# Mutating a nanobody against a Chloroflexota LexA-domain protein

The target was a LexA repressor DNA-binding domain-containing protein from Chloroflexota.

Target sequence: MSDDNPKNRDRVFEFIVEYKREHDGTAPSIKEIAQSCFLSKSTVKHHLFMLEREKRIRVVGRRAIEVIGGSWDMPDDEG

Starting nanobody, numbered sequentially along the chain: QVQLQESGGGLVQAGGSLRLSCTVSGRTSSNLVLGWFRQAAGKGREFVAAMNMLVGITYHTDSVKGRFTISKDSAKNTMYLQMNSLKPEDTAVYYCAHLPGGGIPDGDGGYYNWGQGTQVTVSS

Predicted complex (target, then binder):
Amino acid sequence: MSDDNPKNRDRVFEFIVEYKREHDGTAPSIKEIAQSCFLSKSTVKHHLFMLEREKRIRVVGRRAIEVIGGSWDMPDDEG
Amino acid sequence: QVQLQESGGGLVQAGGSLRLSCTVSGRTSSNLVLGWFRQAAGKGREFVAAMNMLVGITYHTDSVKGRFTISKDSAKNTMYLQMNSLKPEDTAVYYCAHLPGGGIPDGDGGYYNWGQGTQVTVSS
Repeated sequence: MSDDNPKNRDRVFEFIVEYKREHDGTAPSIKEIAQSCFLSKSTVKHHLFMLEREKRIRVVGRRAIEVIGGSWDMPDDEG
Repeated sequence: QVQLQESGGGLVQAGGSLRLSCTVSGRTSSNLVLGWFRQAAGKGREFVAAMNMLVGITYHTDSVKGRFTISKDSAKNTMYLQMNSLKPEDTAVYYCAHLPGGGIPDGDGGYYNWGQGTQVTVSS
């Protein structure tokens, strides 16, 4: 099983975005990402590192991850 | 709280296909993880596949990878297991389960919201 394929990295990113939407901008922990994406914690850490290198996120704290670019922390849920 | 109802089991020839359904009712969570398990006669329950219902991320055990596909219909609160290329060794009672802690299915057998099960029988 290849845990580091690009599909898993996109899935981790999607989970972070949707989790933040459901939790008032609070990011999921590494444990929550691992459990919800069916990955090991070490694999999650690798994907977070790569996402940050790719400038899709910025990790600012344990439960504080900024989504960079055309995505907002609070997209159009006031519609 | 979460209630689960399986359906779609039956008798099928080897090489055939079936689609199982698991309809979820009761309290729904934004981070709901559901799984499919199966139990052959005289054996313990074994993990088959799981899905995070929030984002649709899935995981399959190696024995069914490529043959079984898990999917969902969020409007109906329903998870599906499409089983293709069925073999006699797939014969079992299939259960839907709620996995309240989620997790990688390789080391935790602590699952506690189960459906009643649906029989799948694959004849040779």

All structures and binding effects described here were predicted by computer, not measured in a laboratory.

## Step 1: Pro100Leu

Pro100 lay in the binder's CDR3. The starting design had no reliably modelled position on the target, so none of its residues had assignable contacts. With leucine here, predicted binding was essentially unchanged, and the starting design remained the running best. Leu100 formed no lasting contact with the target.

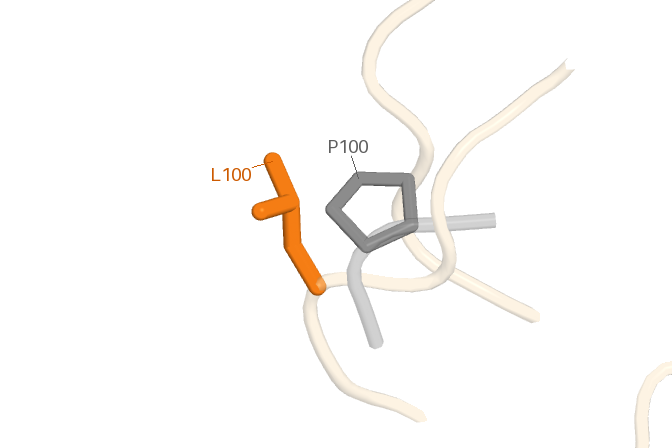
Pro100Leu, with no target residue near enough to draw; close-ups show the old side chain in gray, the new one in orange and target residues in blue. The close-ups each come from a single predicted structure, whose polar contacts are dashed; only those that persist from model to model count as bonds in the text.

## Step 2: Gly101Ala

This mutation added a methyl group to the next CDR3 residue, Gly101, which had no known partner. The variant was less likely to bind, by the model, and was dropped. Its placement on the target was still uncertain, so contacts could not explain the decline.

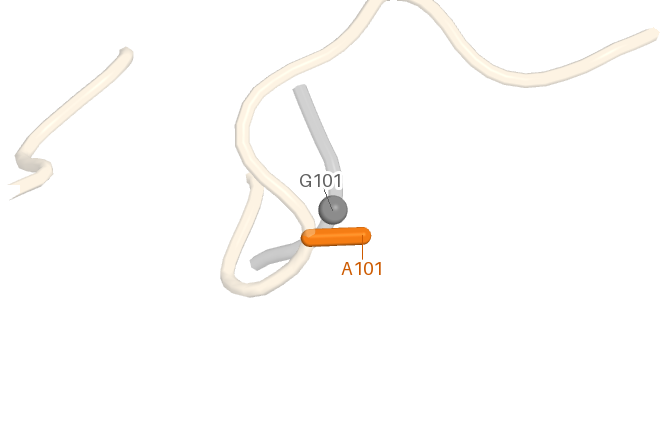
Gly101Ala, with the old binder overlaid on the new pose and no target residue within drawing range.

## Step 3: Ile104Val

Ile104, also in CDR3 and without defined contacts, was shortened by one carbon. The design ranked about level with the running best, which stayed in place. This conservative swap left the docking unresolved.

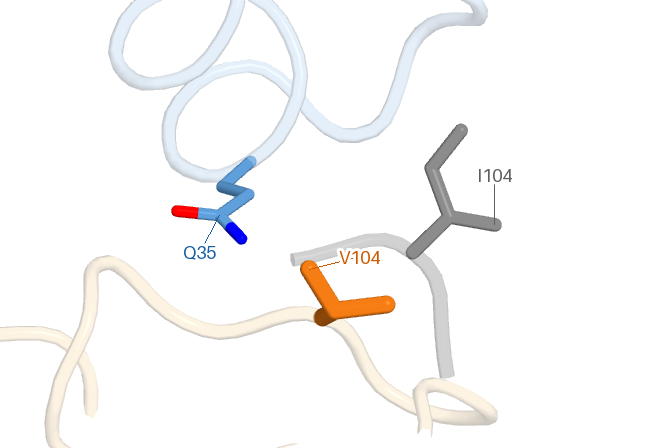
Ile104Val near target Gln35, with the old binder overlaid on the new pose.

## Step 4: Val33Tyr

In CDR1, the small, branched Val33, with no established partner, became an aromatic tyrosine. The variant underperformed in silico and was discarded. The ring may have been too bulky, but no trustworthy pose emerged to test that idea.

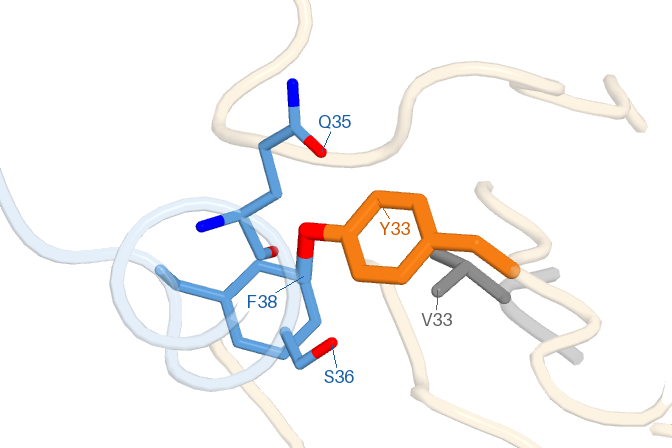
Val33Tyr with target Gln35, Ser36 and Phe38.

## Step 5: Gly102Glu

A negative charge was introduced at CDR3 Gly102, whose contacts were likewise unknown. Predicted binding stayed about the same, and the mutation was not kept. Glu102 only grazed target Glu32, a like-charged neighbor that presumably had little to offer it.

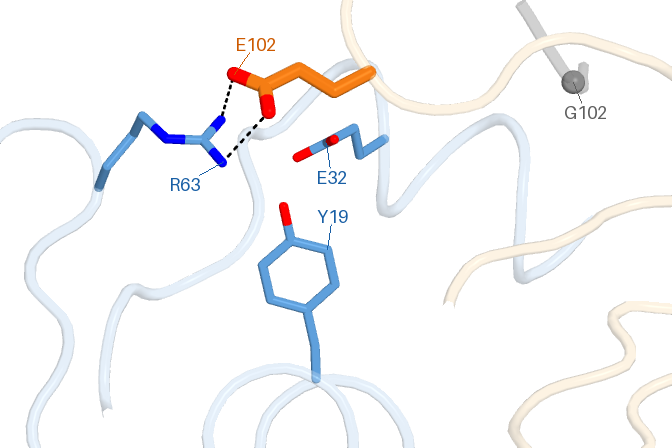
Gly102Glu with target Tyr19, Glu32 and Arg63, the old binder overlaid on the new pose.

## Step 6: Tyr59Val

Tyr59 in CDR2, another residue without assignable contacts, gave way to the smaller valine. The ranking hardly moved, leaving the starting design as the running best. Removing the ring did not settle where the nanobody sat.

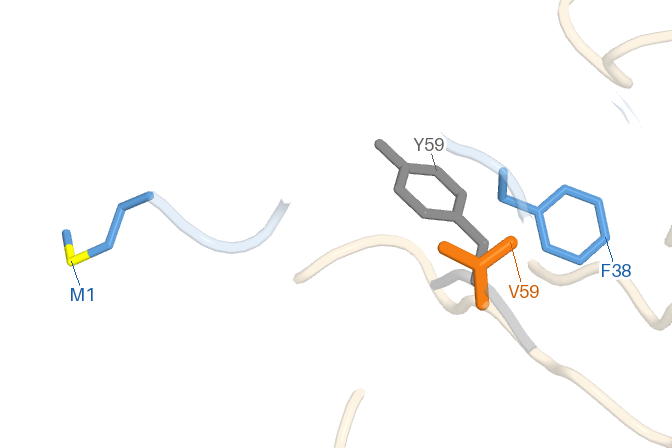
Tyr59Val with target Met1 and Phe38.

## Step 7: Val33Thr, Tyr59Lys and Ile104Val

Each CDR received a mutation, all at positions with no defined contacts so far. The combination ranked higher and became the running best.

The nanobody now had a credible pose. Thr33 and Lys59 both packed against target Phe38, while Val104 brushed target Gln35. Threonine is about the size of valine but more polar, and lysine can lay its hydrocarbon stem along a ring while leaving its charge in water. Both plausibly suited an exposed phenylalanine. No single mutation could be credited, although Ile104Val alone had made no difference.

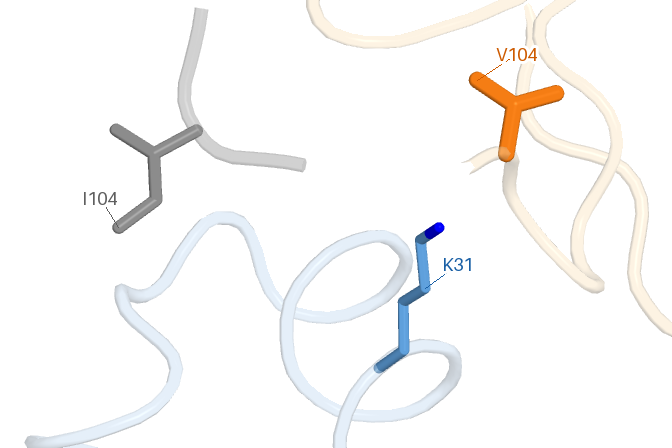
Ile104Val with target Lys31, the old binder overlaid on the new pose.

## Step 8: Leu54Lys

Leu54 in CDR2 had rested against Phe15, Glu18 and Tyr19 on a target helix. Replacing it with lysine sharply reduced predicted binding, and the variant was rejected.

The pose became unreliable. Lysine might have looked a natural partner for Glu18, but the site also held aromatic rings. The likely cost was the loss of leucine's close, nonpolar fit against them.

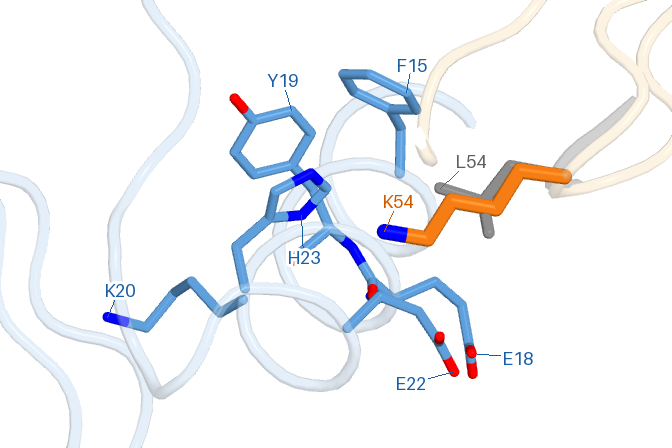
Leu54Lys overlaid on the earlier pose, near target Phe15, Glu18, Tyr19 and Glu22.

## Step 9: Ser29Pro

Ser29 in CDR1 had made no consistent contact with the target. The proline variant outperformed the running best in silico and replaced it.

Pro29 had no regular partner either, but its neighbor Ser30 gained a hydrogen bond to target His23. Because proline restricts the backbone, it may have held CDR1 in a shape that presented Ser30 to the histidine.

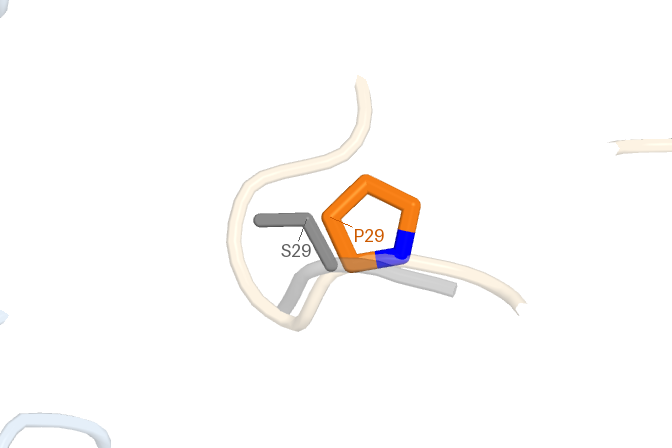
Ser29Pro, with no target residue close enough to show.

## Step 10: Ser30Ile, Val55Phe and Gly102Gln

In CDR1, Ser30 had packed against target Glu22 and hydrogen-bonded to His23. In CDR2, Val55 had lain against target Glu14, Phe15 and Glu18, and in CDR3, Gly102 had skimmed target Gln35. With all three replaced, the design ranked far lower and was abandoned.

No dependable pose remained. Isoleucine lacks serine's hydroxyl, phenylalanine may have crowded the helix, and glutamine may have cost the loop a glycine-dependent shape. Their separate effects could not be untangled.

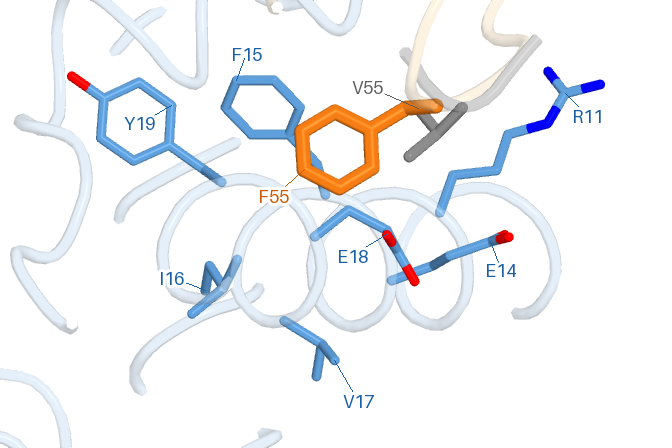
Val55Phe overlaid on the earlier pose, near target Arg11, Glu14, Phe15 and Glu18.

## Step 11: Pro100Leu

The mutation from step 1 was repeated on the current running best, where CDR3 Pro100 had no steady partner. This time predicted binding improved, and Leu100 was carried forward.

The leucine still made no persistent contact, so the gain had no direct explanation at the interface. Removing proline may have let CDR3 relax, a change that perhaps mattered only once the nanobody had a defined place on the target.

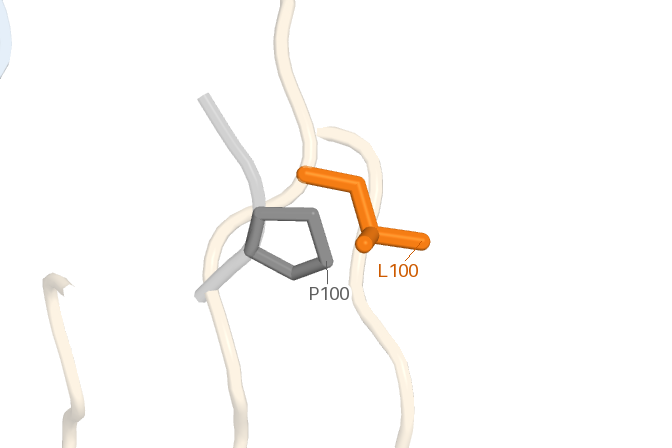
Pro100Leu, with no target residue near enough to appear.

## Step 12: Val55Ile

Val55, which in this design packed against target Phe15 and Glu18, was extended by one carbon. The variant was about as likely to bind, by the model, so valine stayed.

Ile55 kept those contacts and also reached target Glu14. The site apparently accepted either branched side chain, and extra nonpolar surface beside a charged glutamate probably added little.

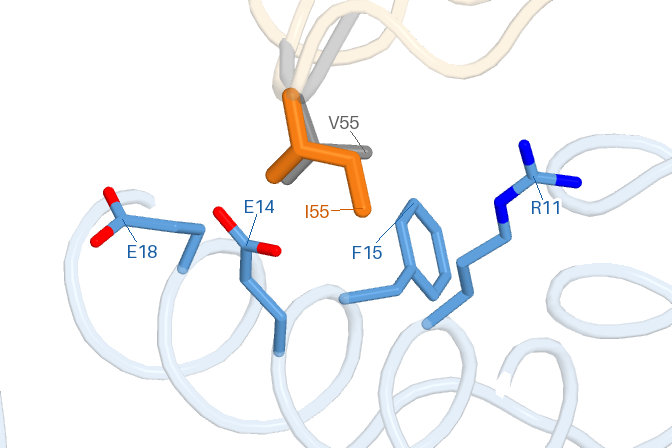
Val55Ile with target Arg11, Glu14, Phe15 and Glu18.

## Step 13: Asn52Met

Asn52 in CDR2 had sat against target Ser36. With methionine in its place, the design underperformed badly in silico and was set aside.

The model could no longer place the nanobody with confidence. Methionine is longer than asparagine and lacks its amide, so it probably fitted poorly beside the small, polar serine.

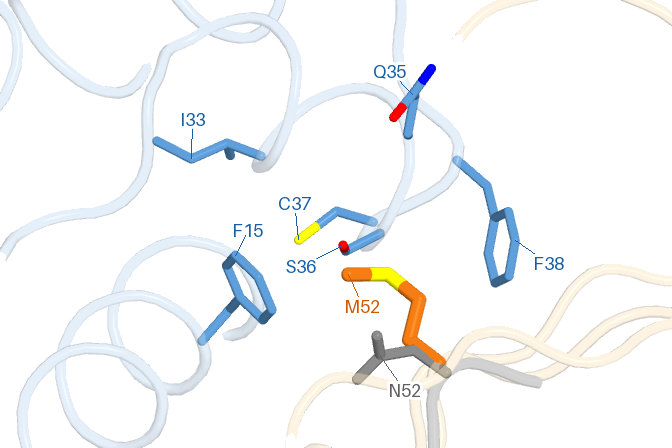
Asn52Met overlaid on the earlier pose, near target Phe15, Ser36, Cys37 and Phe38.

## Step 14: Val104Trp

Val104 in CDR3 had made only glancing contact with target Ala34, Gln35 and Leu39. Swapping it for tryptophan left predicted binding about unchanged, and the running best kept its valine.

Trp104 packed against target Phe38. That such a large ring brought no benefit suggested a roomy position at the rim, beside a phenylalanine that other binder residues already covered.

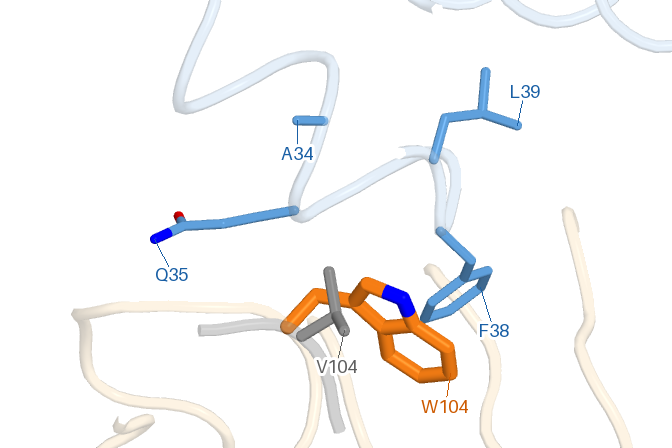
Val104Trp with target Ala34, Gln35, Phe38 and Leu39.

## Step 15: Asn52Asp

Asn52, still resting on target Ser36, was changed to its acidic counterpart. The variant was much less likely to bind, by the model, and was not retained.

Again the pose lost its definition. Aspartate has nearly the same shape as asparagine, so size alone could not account for both results at this position. The site seemed to need a compact, neutral amide. A carboxylate would be costly to shield from water and could not donate a hydrogen bond.

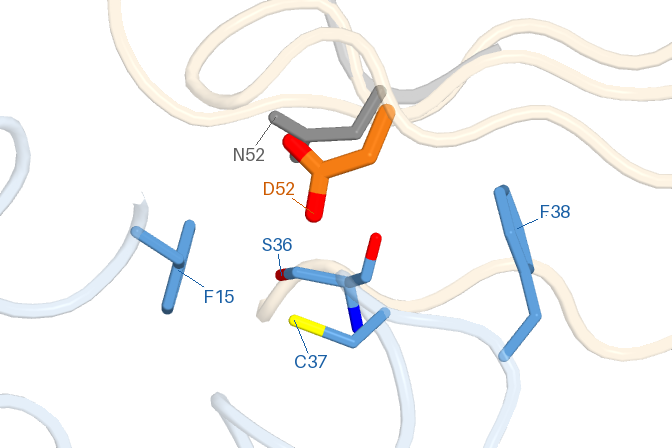
Asn52Asp overlaid on the earlier pose, near target Phe15, Ser36, Cys37 and Phe38.

## Step 16: Gly101Pro

Gly101 in CDR3 had been in slight contact with target Gln35. The proline variant ranked higher and took over as the running best.

Pro101 itself remained marginal to Gln35, but the backbone of binder Leu100 gained a hydrogen bond to that residue. The ring may have fixed the loop in a suitable shape. Alanine, which had lowered the ranking in step 2, restrains a backbone less and had been tested in a design with no settled pose.

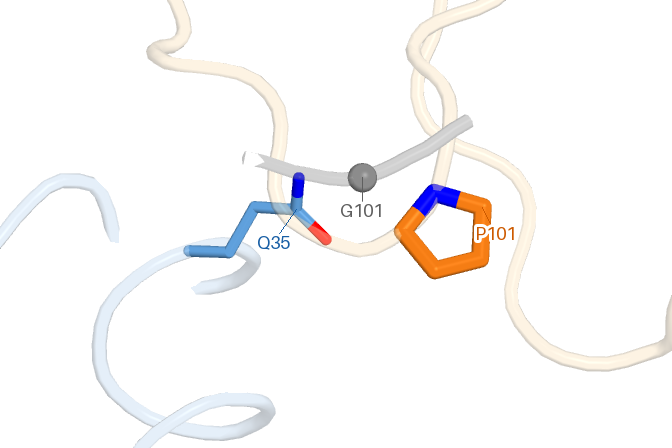
Gly101Pro beside target Gln35.

## Step 17: Leu54Ile

Leu54, packed against target Phe15, Glu18 and Tyr19, was exchanged for its isomer. Predicted binding fell steeply, so leucine was retained.

Ile54 still met Phe15 and Glu18 but lost Tyr19. Isoleucine branches closer to the backbone and apparently could not cover the same surface. Together with the lysine result, this suggested that the site needed leucine's shape as well as its hydrophobicity.

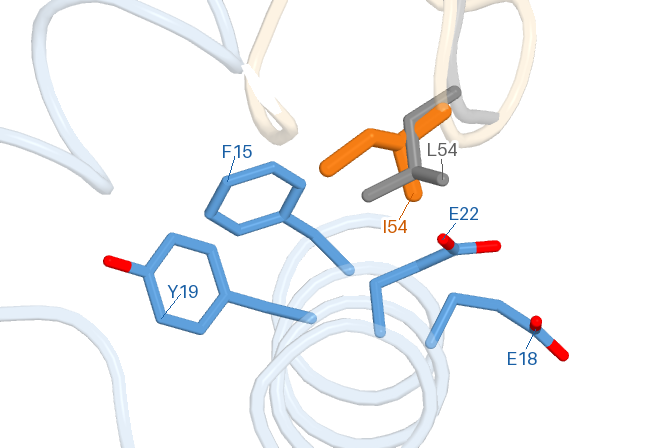
Leu54Ile with target Phe15, Glu18, Tyr19 and Glu22.

## Step 18: Asn52Asp, Thr58Ile and Gly103Arg

In CDR2, Asn52 had packed against target Ser36, and Thr58 had lightly touched target Phe38. In CDR3, Gly103 had formed a backbone hydrogen bond to target Gln35. The triple mutant ranked far below the running best and was discarded.

It had no reliable pose. Asn52Asp alone had caused a similar collapse and was probably sufficient here. Arginine might also have distorted the backbone at 103, but neither it nor Ile58 could be judged separately.

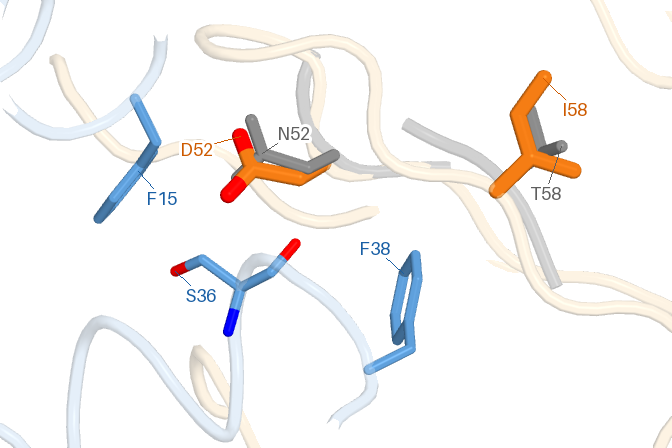
Thr58Ile and Asn52Asp overlaid on the earlier pose, near target Phe15, Ser36 and Phe38.

## The final design

The best design overall came from step 16 and carried Ser29Pro, Val33Thr, Tyr59Lys, Pro100Leu, Gly101Pro and Ile104Val. It ranked far above the starting nanobody and had a confidently predicted interface.

Final sequence: QVQLQESGGGLVQAGGSLRLSCTVSGRTPSNLTLGWFRQAAGKGREFVAAMNMLVGITKHTDSVKGRFTISKDSAKNTMYLQMNSLKPEDTAVYYCAHLLPGGVPDGDGGYYNWGQGTQVTVSS

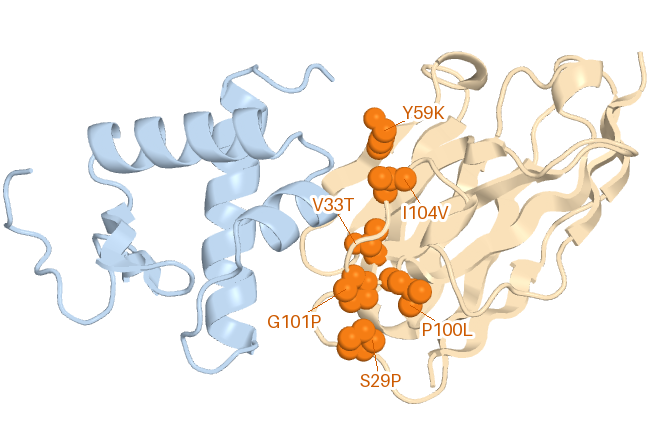
The final complex, with the target in pale blue, the binder in pale orange and side chains that differ from the start as orange spheres.

## What this target wants from a binder

The predictions favored nonpolar packing on the target helix bearing Phe15 and Tyr19. Binder position 54 needed leucine among the residues tried, while 55 accepted valine or isoleucine. Binder Asn31 also packed against both rings and hydrogen-bonded to target Ser36, next to which the neutral Asn52 was preferred.

Target Phe38, in a loop, formed the other hub, surrounded by binder Thr33, Ala50, Ile57, Lys59 and Pro105. Ile57 also reached target Arg11 and Cys37. Mostly small or aliphatic groups served here, and an added aromatic ring at 104 brought no predicted gain.

The model also favored loops shaped for hydrogen bonding: binder Ser30 to target His23, and the backbones of Leu100 and Gly103 to target Gln35, against which Leu99 packed. Prolines at 29 and 101 appeared to help indirectly, whereas leucine was preferred over proline at 100 once a pose existed.

The clearest things to avoid, by these predictions, were charge or altered branching at 54 and a longer or acidic side chain at 52. The combination of Ile30, Phe55 and Gln102 was also strongly disfavored, though none of those was tested alone.